# Changing a nanobody against a cyanobacterial KH domain protein

The target is a KH domain-containing protein from Cyanophyceae: MPDYATLTRLLIEPLVEDPASLHIDLEATCGGGRIWVRVSFDNQDKGRVFGRGGRTLTAIRQILISSALMVGQRLNVEVHNPMARPDHPSRRGDWA

The starting binder is a nanobody, numbered sequentially along its chain: EVQLVESGGGLVQAGGSLRLSCVASGIKRDSKVMAWYRQPPGNERDWVATIVSSYLIYADSVKGRFTVSRDNAKNTLYLQMNSLEPEDTATYYCWDLVNEIWGQGTLVTVSS

This is the structural model for those sequences.
């Protein structure tokens, strides 16, 4: 199984001002057949992470989805604003 | 300023091979996330391959035929294309994720 947390960090960390503000959560469902990658970062970095017309985030999603397909997994990327807090125990938002 | 310059495109017969190069120039030589895209005539730009640190990730359509690699000392990204087919005909672009920069493109034409 690919290390999705490491790959996600390698893709997004260069786009945020403070690496400590980048939070990545992984959840596997459907017996491990589906991977949820949940990402939050300082709202001021939203423009750089999404890119013009959302193109950068779209590329990041494609890369992660393709890496999962190589091992027969389906992958979703969810981007949360900081106020939704990725560590909130009862809620998992979905920006995409 | 950072610039990406692709080269190595040309006309090749089906079954042939080409190696594309993308040289990054400017004051930044540390871009770690780079990719190849291609735009077939009359179509949208499609993702081909990405290199992230030591991870190599390919679109299904090119897996096993194309290989991406990088020479970090030369800040050059390579795309080795083998077993080329007419559907690989496209302008190939290098892309730098962090700087959001595309190259000018290099045309690859694969004849039947």
């Amino acid at each position: 199984m690919p290390d999705y947390a490491t790959l996600t960090r390698l893709l997004i960390e260069p786009l945020v001002e403070d690496p400590a503000s980048l939070h990545i959560d992984l959840e596997a469902t459907c017996g491990g057949g589906r991977i949820w990658v949940r990402v939050s970062f300082d709202n001021q970095d939203k423009g750089r992470v999404f890119g013009r017309g959302g193109r950068t985030l779209t590329a990041i999603r494609q890369i992660l989805i393709s890496s999962a397909l190589m091992v027969g997994q389906r992958l979703n990327v969810e981007v949360h604003n900081p106020m939704a807090r990725p560590d909130h125990p009862s809620r998992r938002g979905d920006w995409a | 300023e950072v610039q990406l310059v692709e080269s190595g495109g040309g006309l090749v017969q089906a079954g042939g091979s080409l190696r594309l190069s993308c040289v990054a120039s400017g004051i930044k030589r540390d871009s770690k996330v780079m990719a190849w895209y291609r735009q077939p005539p009359g179509n949208e730009r499609d993702w081909v391959a990405t290199i992230v640190s030591s991870y190599l990730i390919y679109a299904d359509s090119v897996k096993g035929r194309f290989t991406v690699s990088r020479d970090n000392a030369k800040n050059t990204l390579y795309l080795q294309m083998n077993s080329l087919e007419p559907e690989d005909t496209a302008t190939y672009y290098c892309w730098d994720l962090v700087n959001e920069i595309w190259g000018q493109g290099t045309l690859v034409t694969v004849s039947s």

All structures and binding effects here are computed predictions, and none is an experimental finding.

## 1. Y58F and L97I

Do Y58F and L97I weaken the interaction with the target? Yes, the predicted interaction is far weaker, and the starting design remains the current lead.

Its Leu97, in CDR3, rests against target Leu15, Thr56 and Ile60, while Tyr58 in CDR2 makes no steady contact. The mutant cannot be placed reliably on the target. Isoleucine branches closer to the backbone and may fit poorly, but the loss of the tyrosine hydroxyl could also matter.

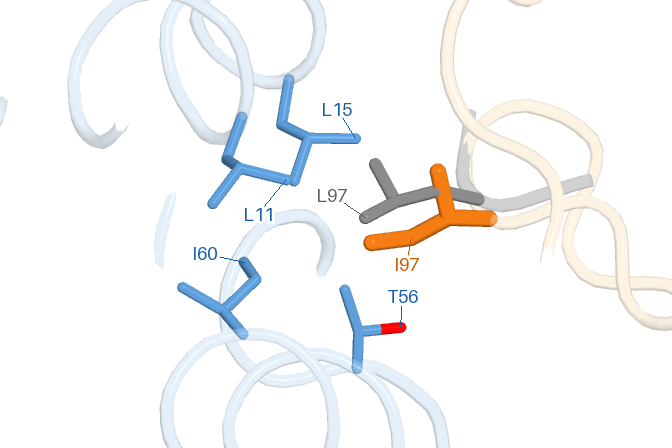
L97I near target Leu11, Leu15, Thr56 and Ile60, with the old side chain gray, the new one orange and target residues blue. Throughout, dashed lines are the polar contacts of just the one model drawn; the text counts only contacts that most of the models share.

## 2. S53A and E100D

Is the mutant with S53A and E100D going to bind worse? No, it is predicted to bind better, and both changes carry forward.

In CDR2, Ala53 touches target Leu10 as serine did. In CDR3, Glu100's hydrogen bond to target Thr56 gives way to a salt bridge between Asp100 and target Arg55, while binder Leu97 loses target Ile60. The shorter acid may position its charge better, although alanine could also help beside a leucine.

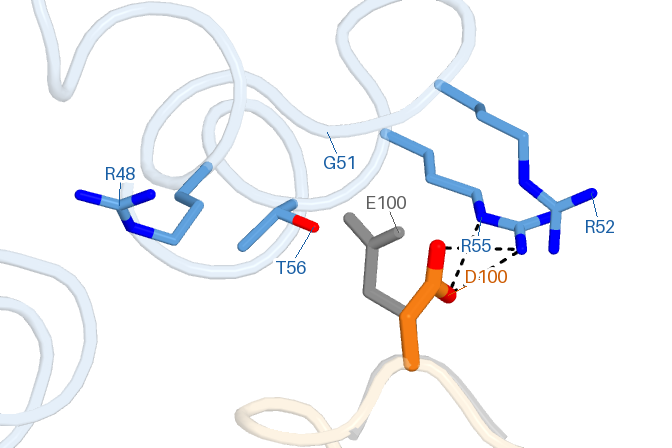
E100D with target Arg48, Arg52, Arg55 and Thr56.

## 3. Y58F and L97W

Is it true that Y58F and L97W would impair recognition of the target? It is: predicted recognition suffers greatly.

Trp97 extends leucine's contacts with target Leu15 and Thr56 to Leu11, Ala59, Ile60 and Ile63, and hydrogen-bonds to the Leu11 backbone. Phe58, like tyrosine, only grazes target Ser66. More contact need not mean a better fit: the large ring may crowd the site, or Y58F, present in both setbacks so far, may be costly.

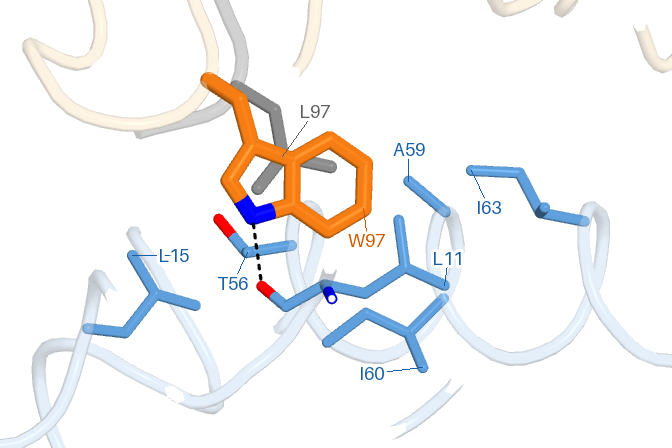
L97W among target Leu11, Leu15, Thr56, Ala59, Ile60 and Ile63.

## 4. I57V and L97M

Could I57V and L97M give the binder a tighter hold? Yes, the modelled hold is tighter, and this mutant becomes the current lead.

Val57 in CDR2 keeps isoleucine's contacts with target Ile63 and Ser66. Met97 retains target Leu15 and Thr56 and also reaches Leu11 and Ile60. A flexible, unbranched side chain plausibly settles among these hydrophobic residues without tryptophan's bulk, though the two changes share the credit.

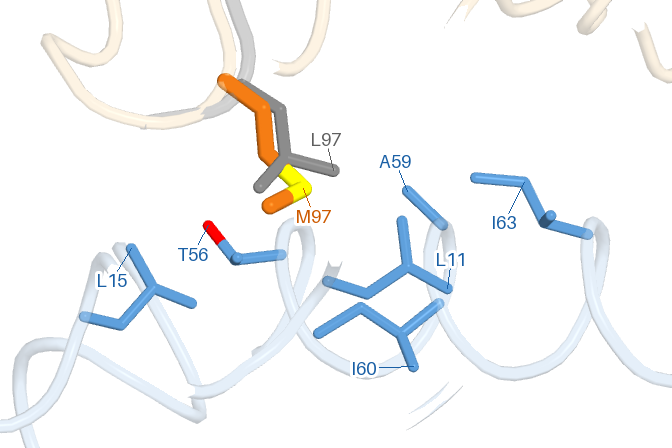
L97M with target Leu11, Leu15, Thr56 and Ile60.

## 5. R29Q and A53L

Would one expect R29Q and A53L to leave binding poorer than in the current lead? Yes, weaker binding is anticipated.

Binder position 29, in CDR1, makes no steady contact as arginine or glutamine. Leu53 meets only target Leu10, as alanine did, so the added hydrophobic bulk finds no new partner. The contacts do not explain the decline.

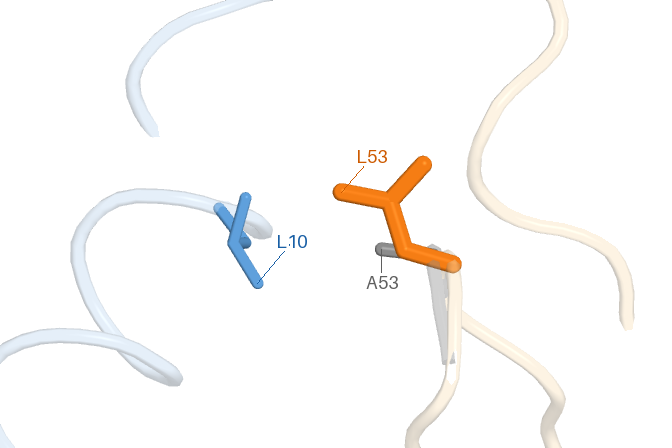
A53L beside target Leu10.

## 6. V52Y and D100E

Do V52Y and D100E weaken the interaction? Yes, severely, according to the prediction, which finds no dependable binding arrangement.

In the current lead, CDR2's Val52 nestles against target Leu10 and Leu11, and Asp100 pairs with target Arg55. Glutamate was workable in the starting design, so suspicion falls mainly on tyrosine, whose ring may be too large for valine's place.

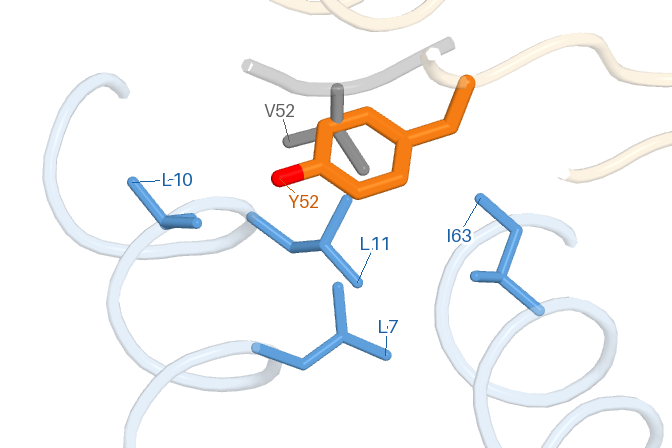
V52Y with target Leu7, Leu10, Leu11 and Ile63.

## 7. Y55I and Y58N

Will the mutant carrying Y55I and Y58N bind worse? No, it is predicted to bind about equally, and neither change is kept.

Tyr55 in CDR2 covers target Leu7 and Leu10, whereas Ile55 reaches only Leu7. Binder Val52 gains target Leu7 and binder Ala53 loses Leu10, shifts that may offset each other. Asn58 brushes target Ser66 as tyrosine did, so a ring at 58 appears dispensable here.

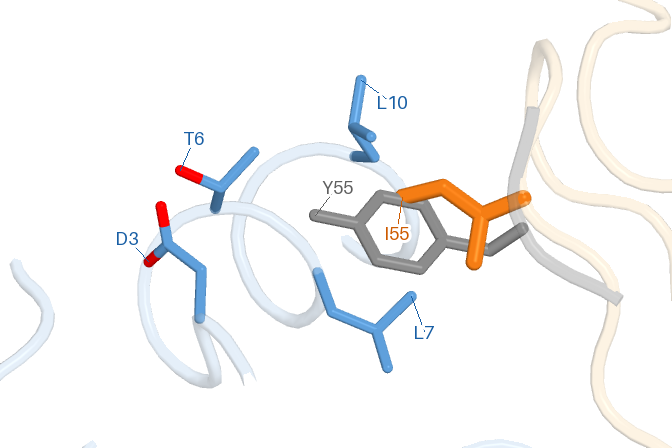
Y55I with target Asp3, Thr6, Leu7 and Leu10.

## 8. V52A and Y55P

Suppose someone claims that V52A and Y55P would impair recognition: are they right? The prediction agrees, and the impairment is large.

Neither new residue contacts the target steadily, giving up Val52's hold on target Leu10 and Leu11 and Tyr55's on Leu7 and Leu10. Binder Leu56 picks up Leu7, but Trp47, Ala53 and Met97 lose target Gln62, Leu10 and Leu15, respectively. Alanine is probably too short, and proline may reshape the loop.

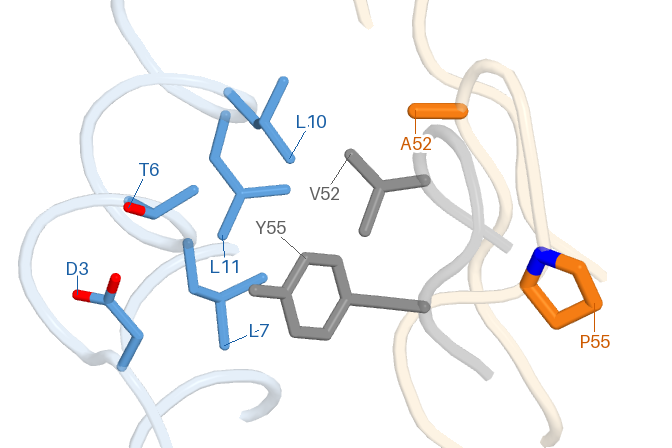
V52A and Y55P with target Leu7, Leu10 and Leu11.

## 9. R29S and D100S

Could R29S and D100S tighten the hold? No, the computed hold is much looser, and no convincing complex emerges.

Binder Arg29 has no steady partner to lose, but Asp100 has target Arg55. Uncharged serine cannot form that salt bridge, making D100S the likelier cause, though R29S is not tested alone.

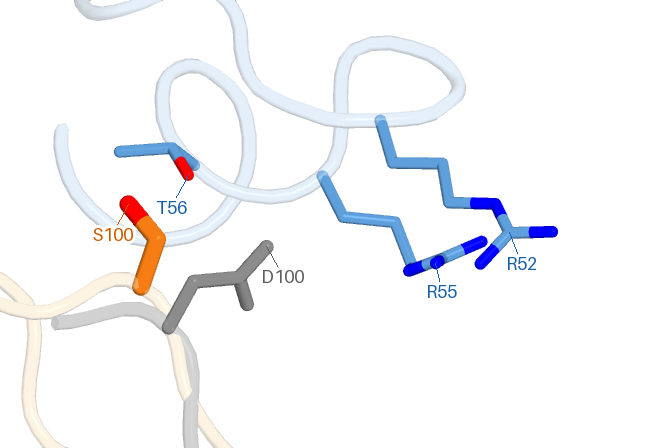
D100S near target Arg52, Arg55 and Thr56.

## 10. V52I and Y55F

Should we expect the mutant with V52I and Y55F to bind less well than the current lead? Yes, much weaker binding is predicted.

Ile52 keeps valine's contacts with target Leu10 and Leu11, while Phe55 retains Leu10 but loses Leu7. Binder Ala53 also loses target Leu10, and Val57 loses target Ser66. Isoleucine's extra carbon may nudge CDR2 out of place, but this pair alone cannot settle which change is responsible.

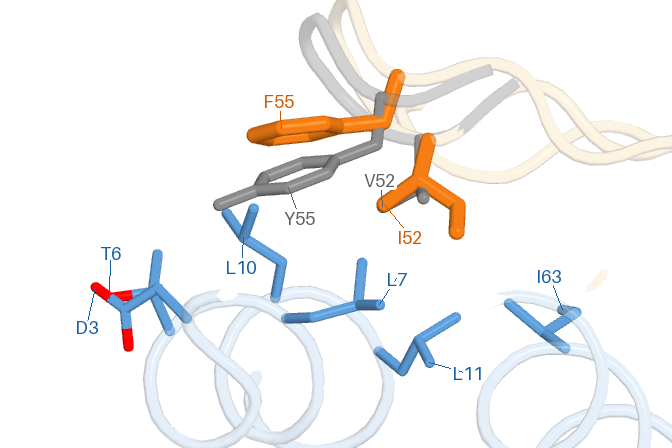
V52I and Y55F with target Leu7, Leu10, Leu11 and Ile63.

## 11. V98F and D100G

Do V98F and D100G weaken the interaction? Yes, the predicted loss is large, and the binder's placement becomes uncertain.

In the current lead, CDR3's Val98 lies against target Pro14. Phenylalanine demands more room there, while glycine at 100 removes the salt bridge to target Arg55 and may make the loop floppier. Either could be damaging.

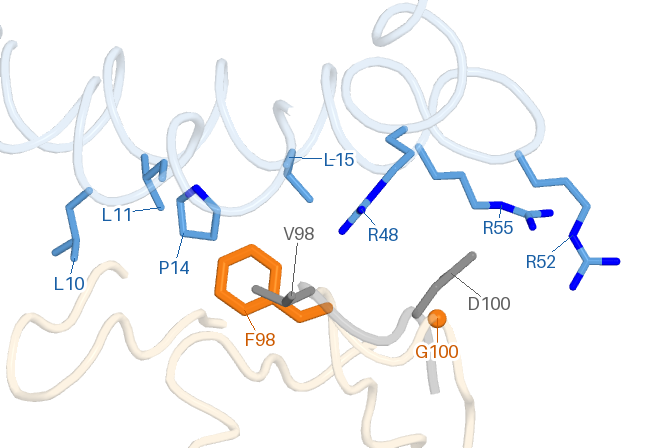
V98F and D100G with target Pro14, Leu15, Arg48 and Arg55.

## 12. M97L and V98Y

Is the mutant with M97L and V98Y going to bind worse? Yes, far worse in the prediction.

Of methionine's target partners, Leu97 keeps Thr56 but loses Leu11, Leu15 and Ile60. Tyr98 adds target Leu15 to Pro14, yet binder Ala53 and Val57 lose target Leu10 and Ile63. Leucine served in earlier leads, so the ring at 98 may be compounding the cost by shifting the binder.

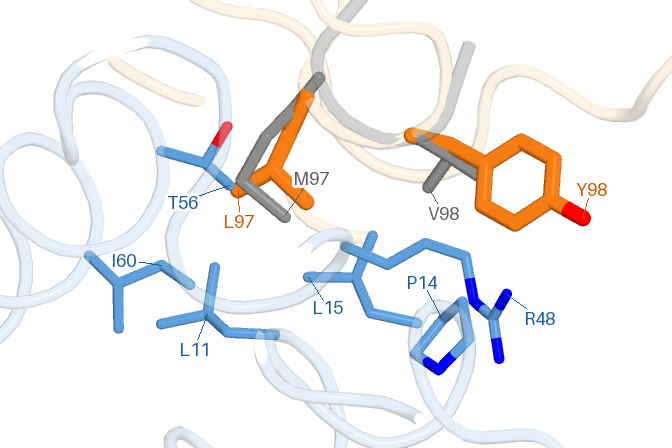
M97L and V98Y with target Leu11, Pro14, Leu15, Thr56 and Ile60.

## 13. A53S and V57L

Would it be true to say that A53S and V57L impair recognition? Yes, predicted recognition declines.

Ser53 still touches target Leu10. Leu57 keeps target Ile63 but trades Ser66 for Leu7. Leucine's different branching may suit this spot less well than valine or isoleucine, or polar serine may be a poorer neighbour for Leu10.

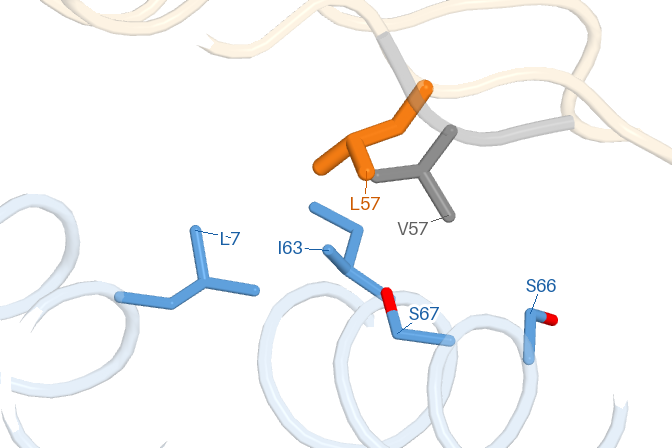
V57L with target Leu7, Ile63, Ser66 and Ser67.

## 14. R29H and S54R

Could R29H and S54R give a tighter hold? No, the modelled hold stays similar, and the current lead stands.

Neither binder position 29 nor CDR2's position 54 makes steady contact before or after, which may explain the tolerance. Elsewhere, binder Lys32 gains target Pro14 while Met97 loses target Leu15.

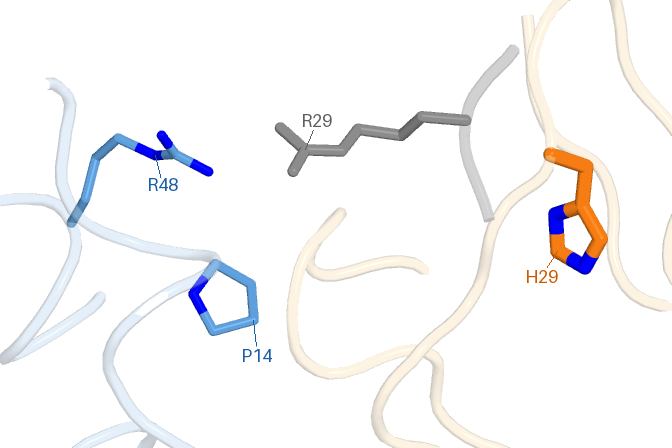
R29H with target Pro14 and Arg48.

## 15. R29L and V52I

Would one anticipate weaker binding from R29L and V52I than from the current lead? Yes, the predicted drop is large.

Leu29, like arginine, has no steady partner. Ile52 meets target Leu10 and Leu11 as valine does, but binder Ala53 again loses Leu10. Both mutants containing V52I now show this loss and fare badly, suggesting that position 52 has little spare room.

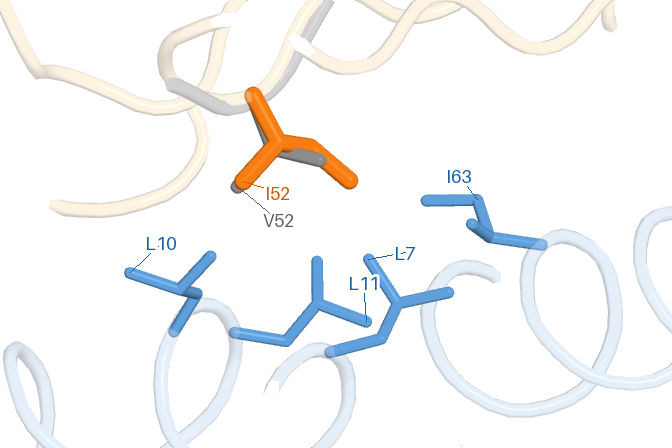
V52I with target Leu7, Leu10, Leu11 and Ile63.

## 16. A53K and Y55F

Do A53K and Y55F weaken the interaction? No, the predicted interaction tightens, and both changes join the current lead.

Lys53 maintains contact with target Leu10, probably through its hydrocarbon stem. Phe55 keeps tyrosine's target Leu7 and Leu10 and adds Thr6, so a ring without the hydroxyl may sit better on this helix. Binder Lys32 gains target Pro14, and Met97 loses target Leu15. Neither change is isolated, but the result strengthens the case against V52I in mutant 10.

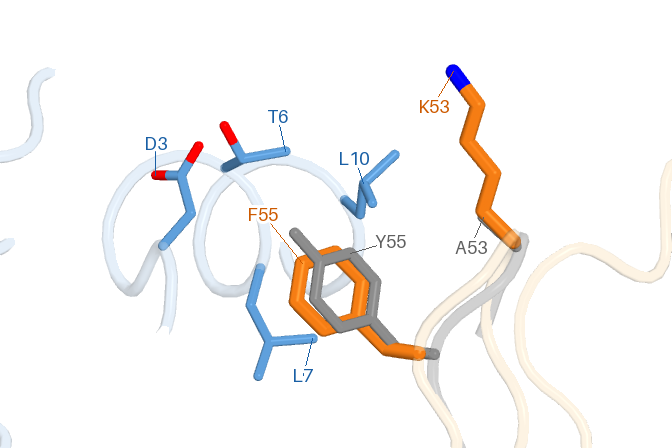
A53K and Y55F with target Thr6, Leu7 and Leu10.

## 17. V33F and F55L

Will the mutant with V33F and F55L bind worse? Yes, it is predicted to be far worse, with no reliable fit to the target.

In the current lead, Val33 in CDR1 touches target Leu11, and Phe55 spans target Thr6, Leu7 and Leu10. Since isoleucine was tolerated at 55 earlier, crowding by Phe33 is a reasonable suspect, though leucine also sacrifices the ring's broad surface.

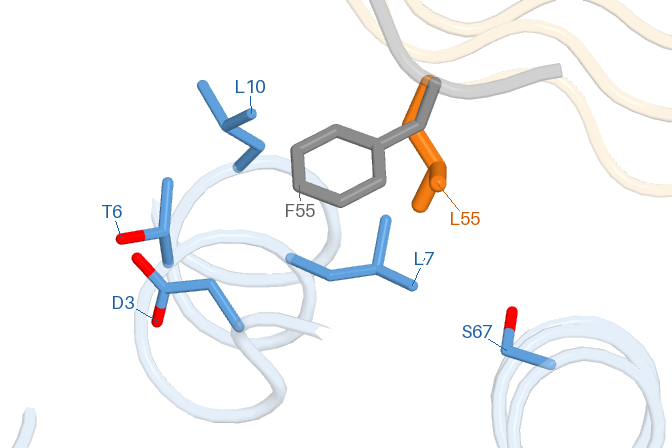
F55L, with the mutant laid onto the earlier design's pose, near target Thr6, Leu7 and Leu10.

## 18. Y58H and M97Q

Is it true that Y58H and M97Q would impair recognition? Yes, greatly in the prediction, which leaves the binding arrangement unresolved.

Binder Tyr58 only skims target Ser66, whereas Met97 lies against target Thr56 and Ile60. Glutamine is similar in length to methionine, but its polar amide probably suits this largely hydrophobic site poorly. Histidine may contribute too.

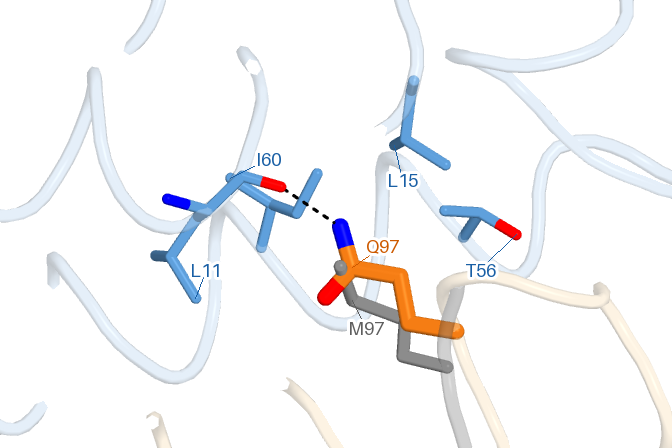
M97Q with target Leu11, Leu15, Thr56 and Ile60.

## 19. Y58W and D100N

Could Y58W and D100N tighten the hold? No, the computed hold is much looser, and the mutant finds no trustworthy position on the target.

Asparagine keeps aspartate's shape but lacks the charge for a salt bridge with target Arg55, echoing the serine and glycine mutants. Tryptophan also adds bulk where tyrosine just reaches target Ser66, so charge may not be the whole explanation.

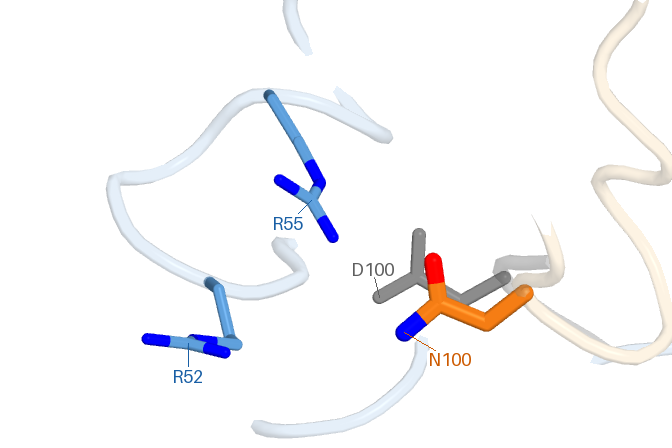
D100N, with the mutant laid onto the earlier design's pose, near target Arg52 and Arg55.

## What this target wants from a binder

The best design overall is mutant 16, which carries S53K, Y55F, I57V, L97M and E100D relative to the start. It is predicted to bind far better than the starting design, with a confidently modelled interface.

Its sequence is: EVQLVESGGGLVQAGGSLRLSCVASGIKRDSKVMAWYRQPPGNERDWVATIVKSFLVYADSVKGRFTVSRDNAKNTLYLQMNSLEPEDTATYYCWDMVNDIWGQGTLVTVSS

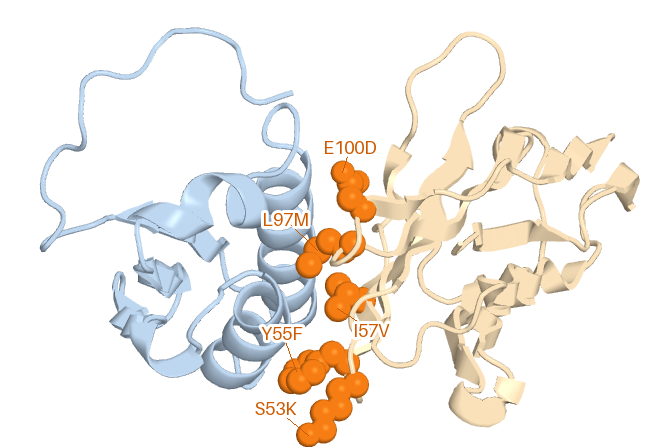
The whole final complex, with the target pale blue, the binder pale orange and side chains that differ from the start as orange spheres.

The predictions favor closely fitted hydrophobic contacts on the target's helices. Binder Val33 meets target Leu11, Val52 and Lys53 meet Leu10, and the Phe55 ring covers Thr6, Leu7 and Leu10. Binder Trp47, Thr50 and Val57 gather around target Ile63, with Trp47 and Val57 also reaching Ser66.

In CDR3, they favor flexible, nonpolar Met97 against target Thr56 and Ile60, compact Val98 against Pro14 and Leu15, and a short acid, Asp100, paired with Arg55. Binder Trp95 adds contact with target Ala59.

They disfavor resizing the binder's Val52, placing rings at 33 or 98, putting proline at 55, making 97 bulky or polar, and removing the charge at 100. Because every mutant carries two changes, these preferences are inferences, best supported where the pattern repeats, as at 52 and 100.